A tyrosine on a helical face of the target, a Bacillales lipoprotein, lay at the centre of the binding site, with charged side chains to either side.

Target: MLNGFRVITSGVVLGAILLSGCNNSAEPDEAQQEKSPVMNENPDSNTGETQNAEVIKKGVGDVIQSIKGLESEISTEADSEKIQEMGKEISSTWDSIEKQVEGEYPNWYERIEKNLYPLIGESGNPDKDLEKIKRLSEATKEDLQLFLEEVR

Starting minibinder, 84 residues: NNYYDEDFESEEDFLRTQFNEYRFIVQIKAERAEEKIETASGAERERLERKYREARELMELLREGPDELTYESAYRQVREFRDV

A model of the two together, with the target as the first chain:
């Protein structure tokens, strides 16, 4: 049989992903930050508030609260298993609105996940870096708070 | 906006870090699918079982590292589990 990975990996060179590489010392971070048309969408031009907006606002608030719960755990016991559990809670909370956010606000979706995914991922790292988690928590909350102002 | 400032020695080091983080996210989805399968039936159960297998396969690719996956491909595949 052919080696099983050639089709999966080679067939997905779409480009653009280098722009979202999240490397602070590399070209992708700089290009993603300045070149992204993320802020071109104007939610005020949406005609009619929908049930999606109400669901999104509530879910974003819930994600912010779950991140605050993780921060509280780090500030008290900083138990590794509890931190991992809080990361799973953040993921589950985000999942509840993820499709709606991507569908209505695709550029905000990508922007939020740039910090949210590393936050969740580091919470599950056996050798987790608590300072990294704290910084990612703040960056993610800031993105979410700005996004809340966009969703009306 | 940038998440926290972290220096990587190479693109490969960056990708391995990102893939480790993605692997935990996909693991969460696999566990969630496994839980939901216990009470699912019919087409929904078949969908969840397929997602579980796909998640396990992606976890393995992410563990193998950047030789087999590009960053964009990895991110796109992680997003395929949004409905789990």
């Amino acid at each position: 049989m052919l080696n099983g990975f050639r089709v999966i990996t080679s067939g997905v060179v779409l480009g653009a992903i280098l722009l979202s590489g999240c490397n602070n010392s590399a070209e992708p971070d700089e290009a993603q930050q300045e070149k992204s048309p993320v802020m071109n969408e104007n939610p005020d031009s949406n005609t009619g508030e929908t049930q999606n907006a109400e669901v999104i606002k509530k879910g974003v608030g819930d994600v912010i609260q779950s991140i605050k719960g993780l921060e509280s755990e780090i500030s008290t016991e900083a138990d590794s298993e509890k931190i991992q559990e809080m990361g799973k809670e953040i993921s589950s909370t985000w999942d509840s609105i993820e499709k709606q956010v991507e569908g209505e606000y695709p550029n905000w979706y990508e922007r939020i996940e740039k910090n949210l995914y590393p936050l969740i991922g580091e919470s599950g790292n056996p050798d987790k870096d608590l300072e990294k988690i704290k910084r990612l928590s703040e960056a993610t909350k800031e993105d979410l708070q700005l996004f809340l102002e966009e969703v009306r | 906006n940038n998440y926290y400032d972290e220096d990587f020695e190479s693109e490969e080091d960056f990708l391995r870090t990102q893939f480790n983080e993605y692997r935990f996210i996909v693991q969460i989805k696999a566990e969630r699918a496994e839980e939901k399968i216990e009470t699912a039936s019919g087409a929904e159960r078949e969908r969840l079982e397929r997602k579980y297998r796909e998640a396990r396969e992606l976890m393995e690719l992410l563990r193998e590292g950047p030789d087999e996956l590009t960053y964009e491909s990895a991110y796109r595949q992680v997003r395929e589990f949004r409905d789990v």

That tyrosine, Y117, met side chains from binder helices 1 and 3. All structures and effects on binding described here were computed, not measured.

## Mutant 1: D5Y

Binder loop residue D5 hydrogen-bonded to target N24. In predicted binding, D5Y tied with the starting design and was not kept. The binder shifted and the tyrosine found no lasting partner, suggesting that the hydrogen bond was dispensable.

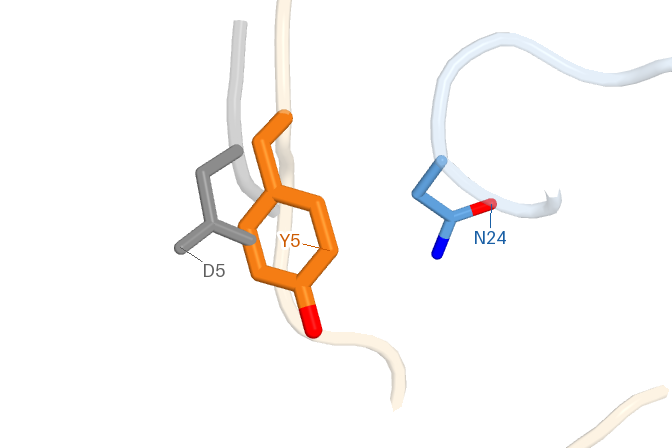
D5Y near target N24, with the old side chain gray, the new one orange and the target residue blue. In every panel, a dashed line is a polar contact in that particular model; a bond that most other predictions lack is treated as absent in the text.

## Mutant 2: I25F/L69N/R82N

I25 in helix 1 lay against target Y117 and I120. In the binder's loops, L69 had no stable target contact, while R82 touched target E98 and formed a salt bridge with E102. The predicted effect on binding was strongly detrimental, and the mutant could not be placed reliably. Crowding by phenylalanine or loss of the salt bridge may have contributed.

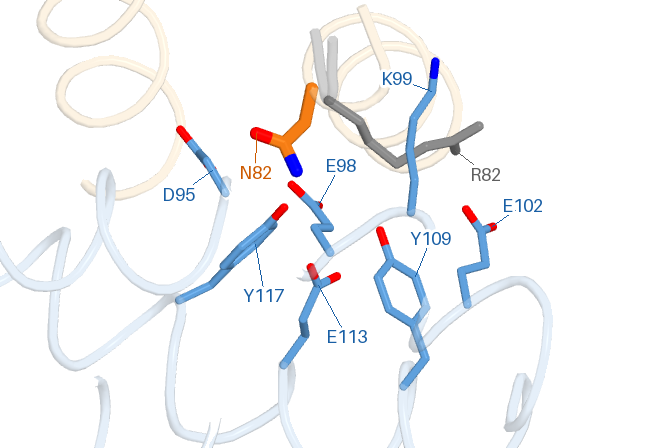
R82N overlaid on the earlier pose, near target E98, K99 and E102.

## Mutant 3: E64R/Q77A/R79L

R79 in helix 3 paired with target E102 and touched Y109; binder E64 (helix 2) and Q77 (helix 3) had no regular target partners. The mutant was expected to be about as able to bind and was set aside. In a shifted pose, L79 reached target Y117, perhaps offsetting the lost salt bridge.

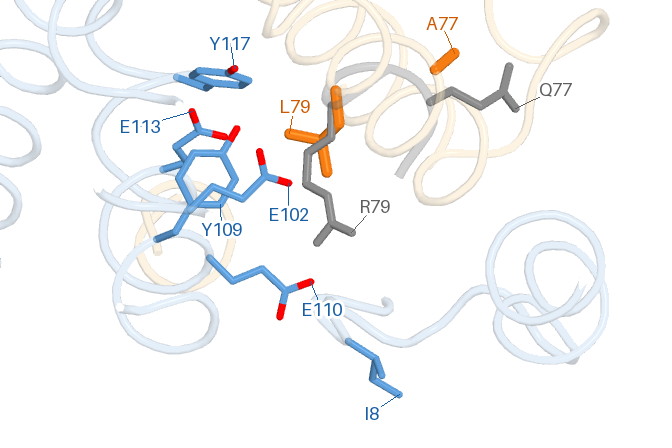
R79L and Q77A with target E102, Y109 and Y117.

## Mutant 4: Y3F/F14Y/E21D

Binder loop residue Y3 touched target L136. In helix 1, F14 made no lasting contact, while E21 met target P118 and G121 and paired with K132. The mutant was predicted to be neither stronger nor weaker and was not kept. F3 only grazed the target and D21 lost the salt bridge, but new packing of binder Y4 against target P118 may have compensated.

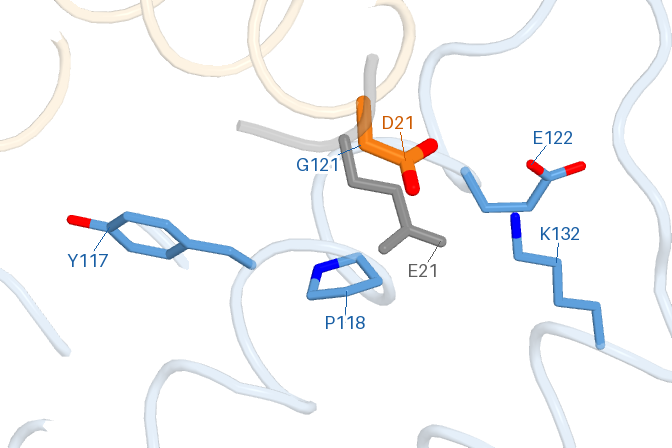
E21D with target P118, G121, E122 and K132.

## Mutant 5: R79I

This substitution replaced only the arginine that met target E102 and Y109. The predicted advantage went to the starting design, and no dependable bound arrangement emerged. Isoleucine, branched close to the backbone, may have made up for the salt bridge less well than leucine, although leucine had been tested only alongside other substitutions.

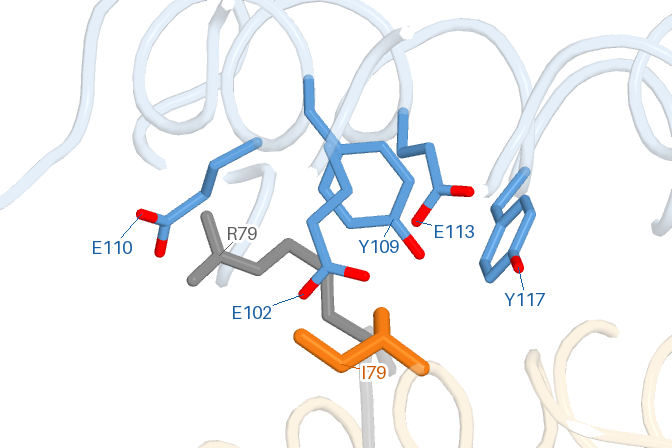
R79I with target E102, Y109 and Y117.

## Mutant 6: Y4Q

Binder loop residue Y4 had no consistent target contact. The computed effect of Y4Q on binding was neutral, and tyrosine was retained. The pose moved, but glutamine also went unpartnered, so this position probably contributed little.

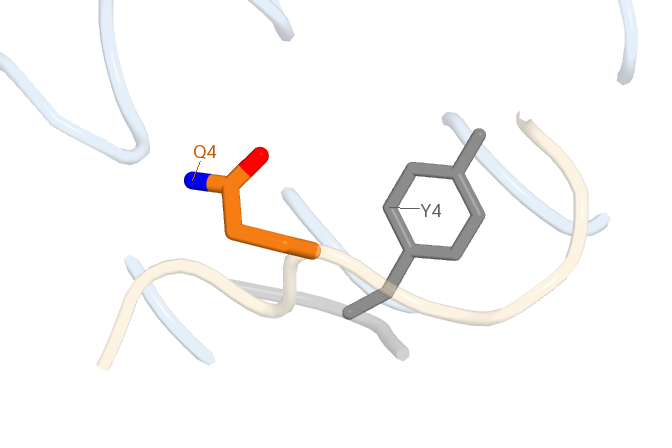
Y4Q, with the old binder overlaid on the new pose.

## Mutant 7: I25V

Binder I25 rested against target Y117 and I120. I25V was expected to leave binding much the same and was not adopted. Valine kept both contacts as the binder shifted, suggesting that a smaller aliphatic side chain sufficed.

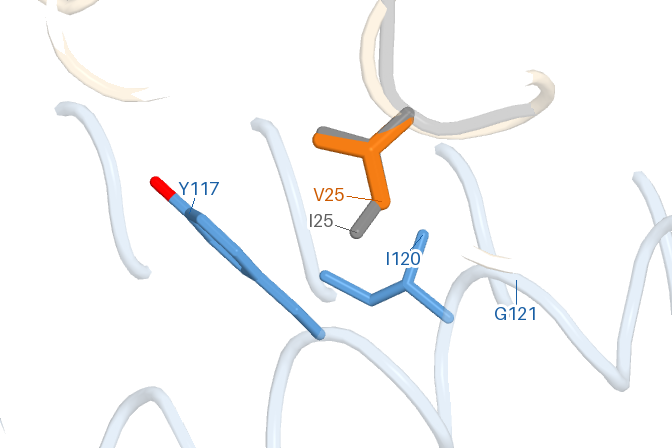
I25V with target Y117, I120 and G121.

## Mutant 8: F14K/R32N/E72M

R32 in helix 1 formed a salt bridge with target D95. Binder F14 had no stable contact, and E72 in helix 3 brushed target V12. The mutant was predicted to be by far the weaker binder, with an uncertain pose. Short, neutral asparagine could not preserve the salt bridge, a plausible cause that this combination did not isolate.

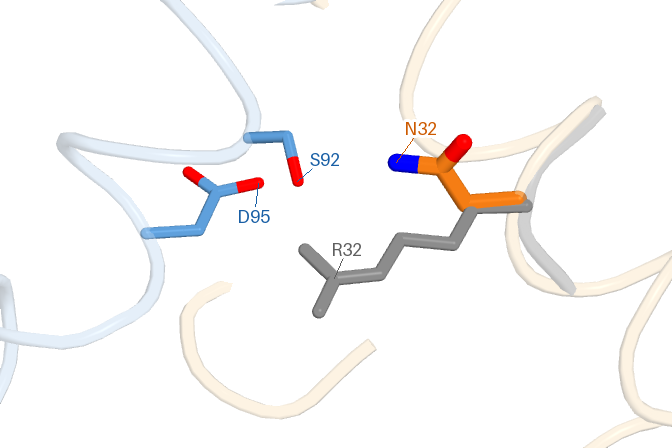
R32N overlaid on the earlier pose, near target S92 and D95.

## Mutant 9: R79V

Valine replaced the binder arginine contacting target E102 and Y109. The modelled comparison favored the starting design, and the mutant's placement was unresolved. Like isoleucine, valine lacks charge and suits helices less well than leucine, which may explain their shared outcome.

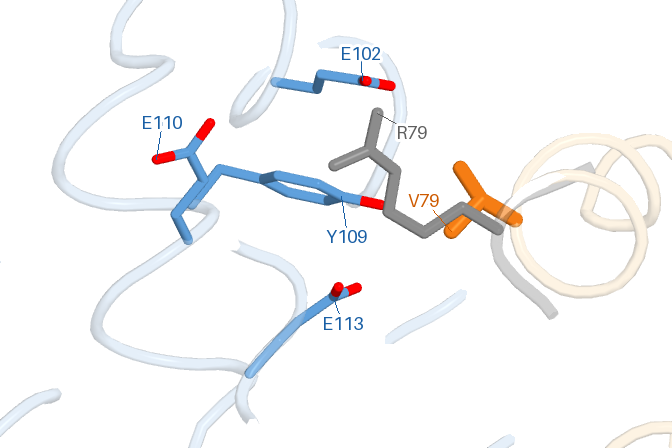
R79V with target E102, Y109, E110 and E113.

## Mutant 10: Y22Q

Y22 in helix 1 leaned against target Y117. The predicted effect of Y22Q on binding was detrimental, and no reliable complex was obtained. Flexible, polar glutamine probably could not replace the packing of an aromatic ring.

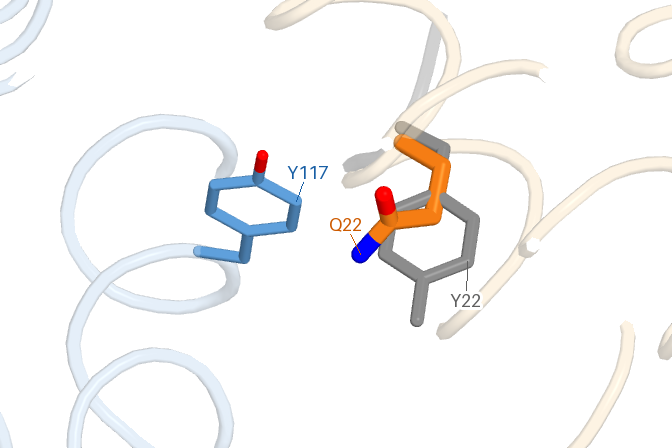
Y22Q overlaid on the earlier pose, beside target Y117.

## Mutant 11: L69Q/Y71T/S73L

Binder loop residue L69 and helix 3 residues Y71 and S73 had no persistent target contacts. The mutant was expected to be less able to bind, and its position was uncertain. Direct contacts did not explain the loss.

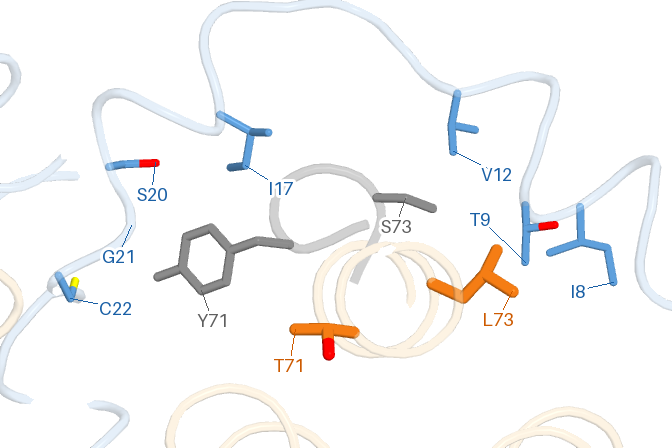
Y71T and S73L overlaid on the earlier pose, with target I8, V12 and I17.

## Mutant 12: F24Y

F24 in helix 1 touched target Q84, K88, I120, G121 and G124. The mutant was predicted to be much the stronger binder and became the best design so far. Y24 settled against target I120 and G124 in a shifted pose. Binder R82 gained a salt bridge with target E98, binder E21 escaped the like charge of target E122, and binder K29 lost its bridge to target D95. The added hydroxyl may have acted by favoring this repositioning.

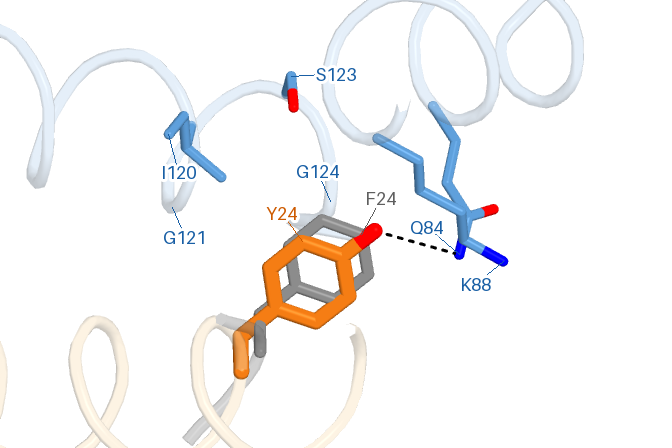
F24Y with target Q84, K88, I120 and G124.

## Mutant 13: E80Y

E80 in helix 3 had no regular target partner. Against E80Y, the best design so far held a large predicted advantage. Tyrosine made no lasting contact either, but the binder moved: its E6 and R82 lost salt bridges to target K132 and E98, respectively, while its K29 rejoined target D95. The harm therefore appeared indirect.

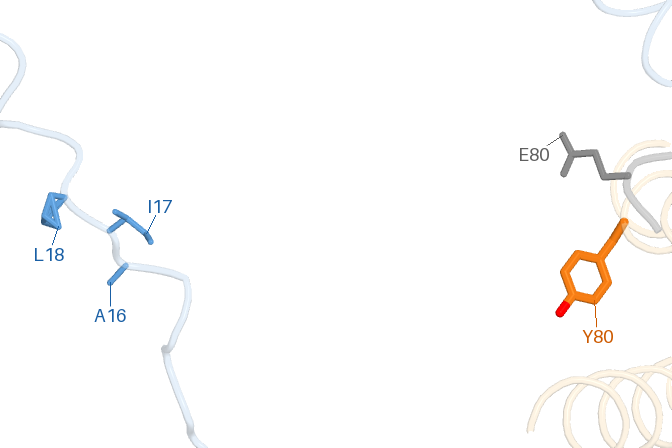
E80Y with target A16, I17 and L18.

## Mutant 14: N20R/E21D/Q77M

Binder E21 touched target P118 and G121 and paired with K132; binder N20 (helix 1) and Q77 lacked stable contacts. The predicted effect on binding was favorable, and all three substitutions were carried forward.

R20 formed a salt bridge with target E122, though close to the positive K132. Binder D21 kept the packing but lost its bridge and lay near target E122, while M77 stayed unengaged. The binder's loop exchanged its E6 bridge to target K132 for one from D7 to target R135. Because E21D had appeared in a neutral mutant, R20 was a plausible but unproven source of the gain.

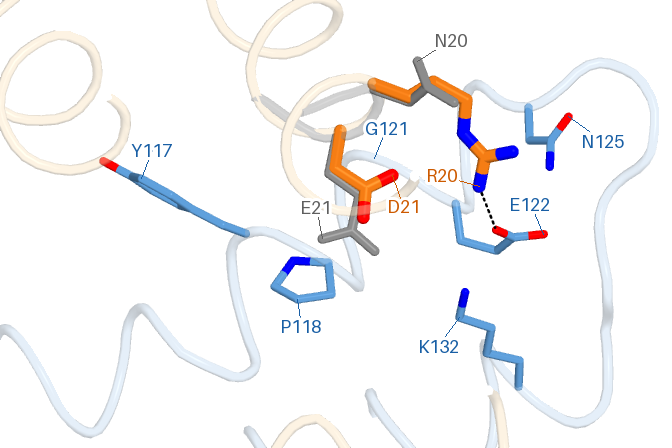
E21D and N20R with target P118, G121, E122 and K132.

## Mutant 15: R32G

Binder R32 touched target S92 and paired with D95. R32G was expected to leave the binder far less able to bind. Glycine kept neither contact, and binder D7 parted from target R135. New bridges from binder K29 to target D95 and E98 apparently could not compensate, and glycine may also have loosened helix 1.

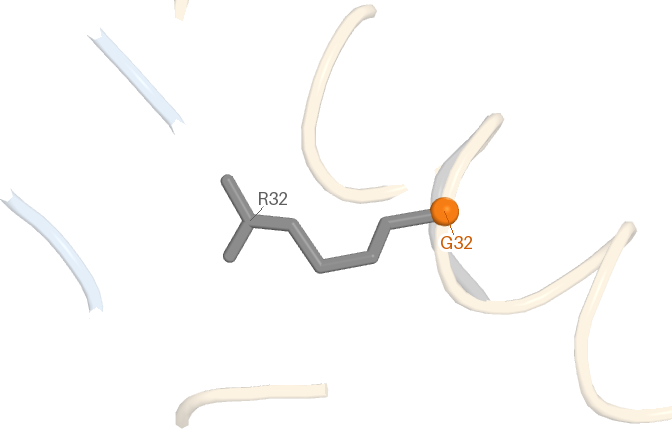
R32G, with the old binder overlaid on the new pose.

## Mutant 16: E54Q/E68R/M77F

Binder E54 (helix 2), E68 (loop) and M77 (helix 3) made no sustained target contacts. The mutant was predicted to bind far more weakly than the best design so far. The new residues were also unengaged, but the pose changed and binder Y75 lost its hydrogen bond and packing with target E113, suggesting an indirect effect.

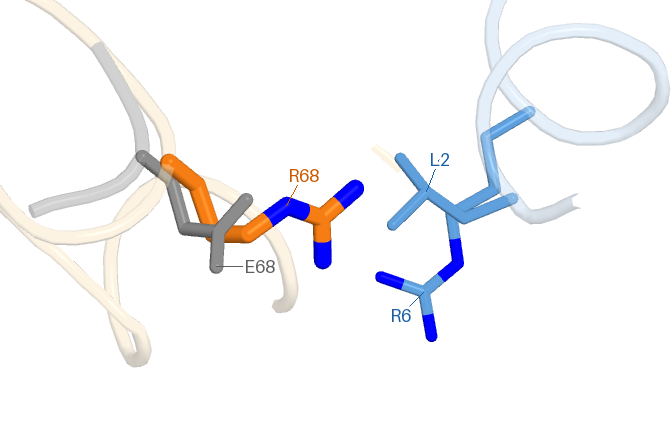
E68R with target L2 and R6.

## Mutant 17: V78L

V78 in helix 3 sat against target Y117. The computed comparison strongly favored the best design so far. Leucine still touched that ring, but binder Y75 lost packing with target E113 and Y117, and binder R79 lost a bridge to target E110. The larger side chain probably pushed helix 3 out of its close fit.

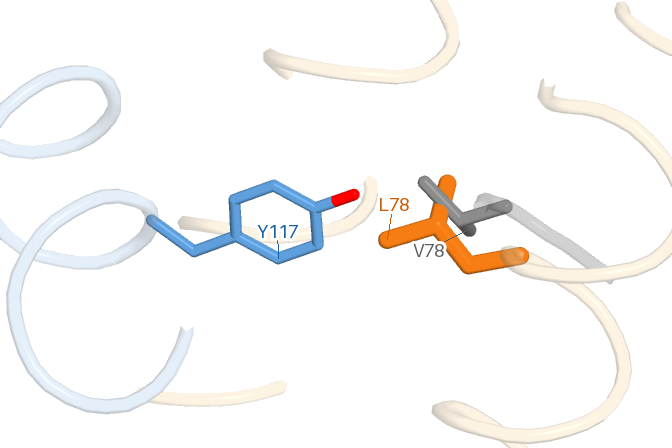
V78L beside target Y117.

## Mutant 18: Y3I/E80V/R82V

Binder Y3 lay against target P118 and L136, and binder E80 had no stable contact. Binder R82 paired with target E98 and E102 and touched K99. The predicted effect on binding was severely detrimental. I3 only brushed target N115, V82 touched target E98 without either salt bridge, and binder Y75 and V78 came away from target Y117. Any of these losses could have contributed.

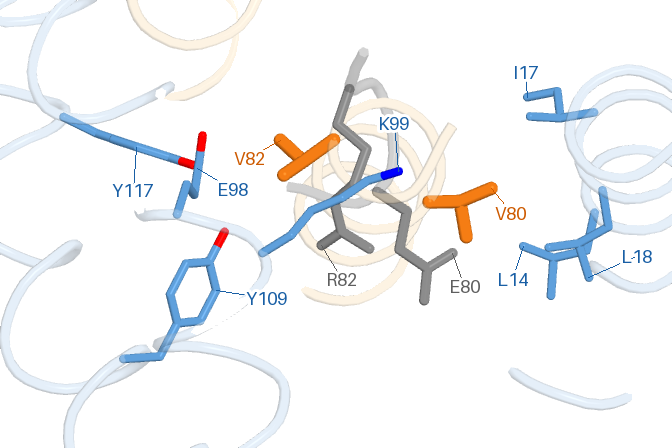
R82V and E80V with target E98, K99, Y109 and Y117.

## The best design and the target's preferences

The best design was mutant 14, which carried N20R/E21D/F24Y/Q77M relative to the start and was predicted to bind far better, with a confidently modelled interface.

Final sequence: NNYYDEDFESEEDFLRTQFRDYRYIVQIKAERAEEKIETASGAERERLERKYREARELMELLREGPDELTYESAYRMVREFRDV

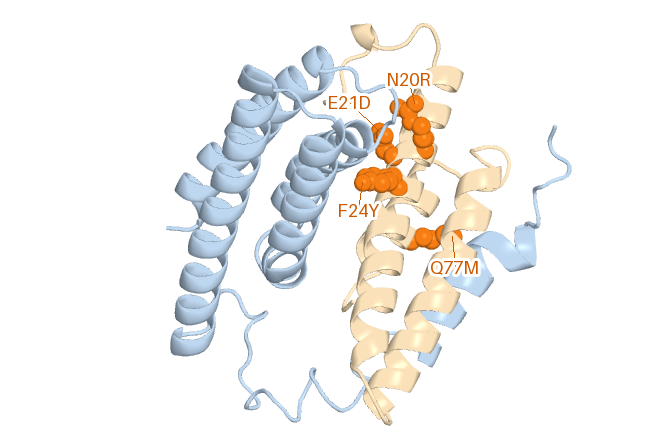
The final complex, with the target pale blue, the binder pale orange and the substituted side chains as orange spheres.

The predictions favored close packing around target Y117 and I120: aromatic rings at binder positions 22 and 75, isoleucine or valine at 25, and valine rather than leucine at 78. Tyrosine at 24, against target I120, G121 and G124, gave the only gain traceable to one substitution.

Around this core, the models favored complementary charges. Binder R32 paired with target D95, and binder R79 with target E102 and E110. Arginine at 82, facing target E98 and E102, and at 20, facing target E122, had support only from combined substitutions. Binder Y3 and I28 added packing, while binder D7, E31 and D83 paired with target R135, K88 and K99, respectively; none of these, nor Y75, was tested alone.

The predictions argued against removing R32 or the ring at 22, enlarging V78, and placing isoleucine or valine at 79. They also urged caution outside the contact surface, where a substitution such as E80Y shifted the binder and sharply weakened predicted binding.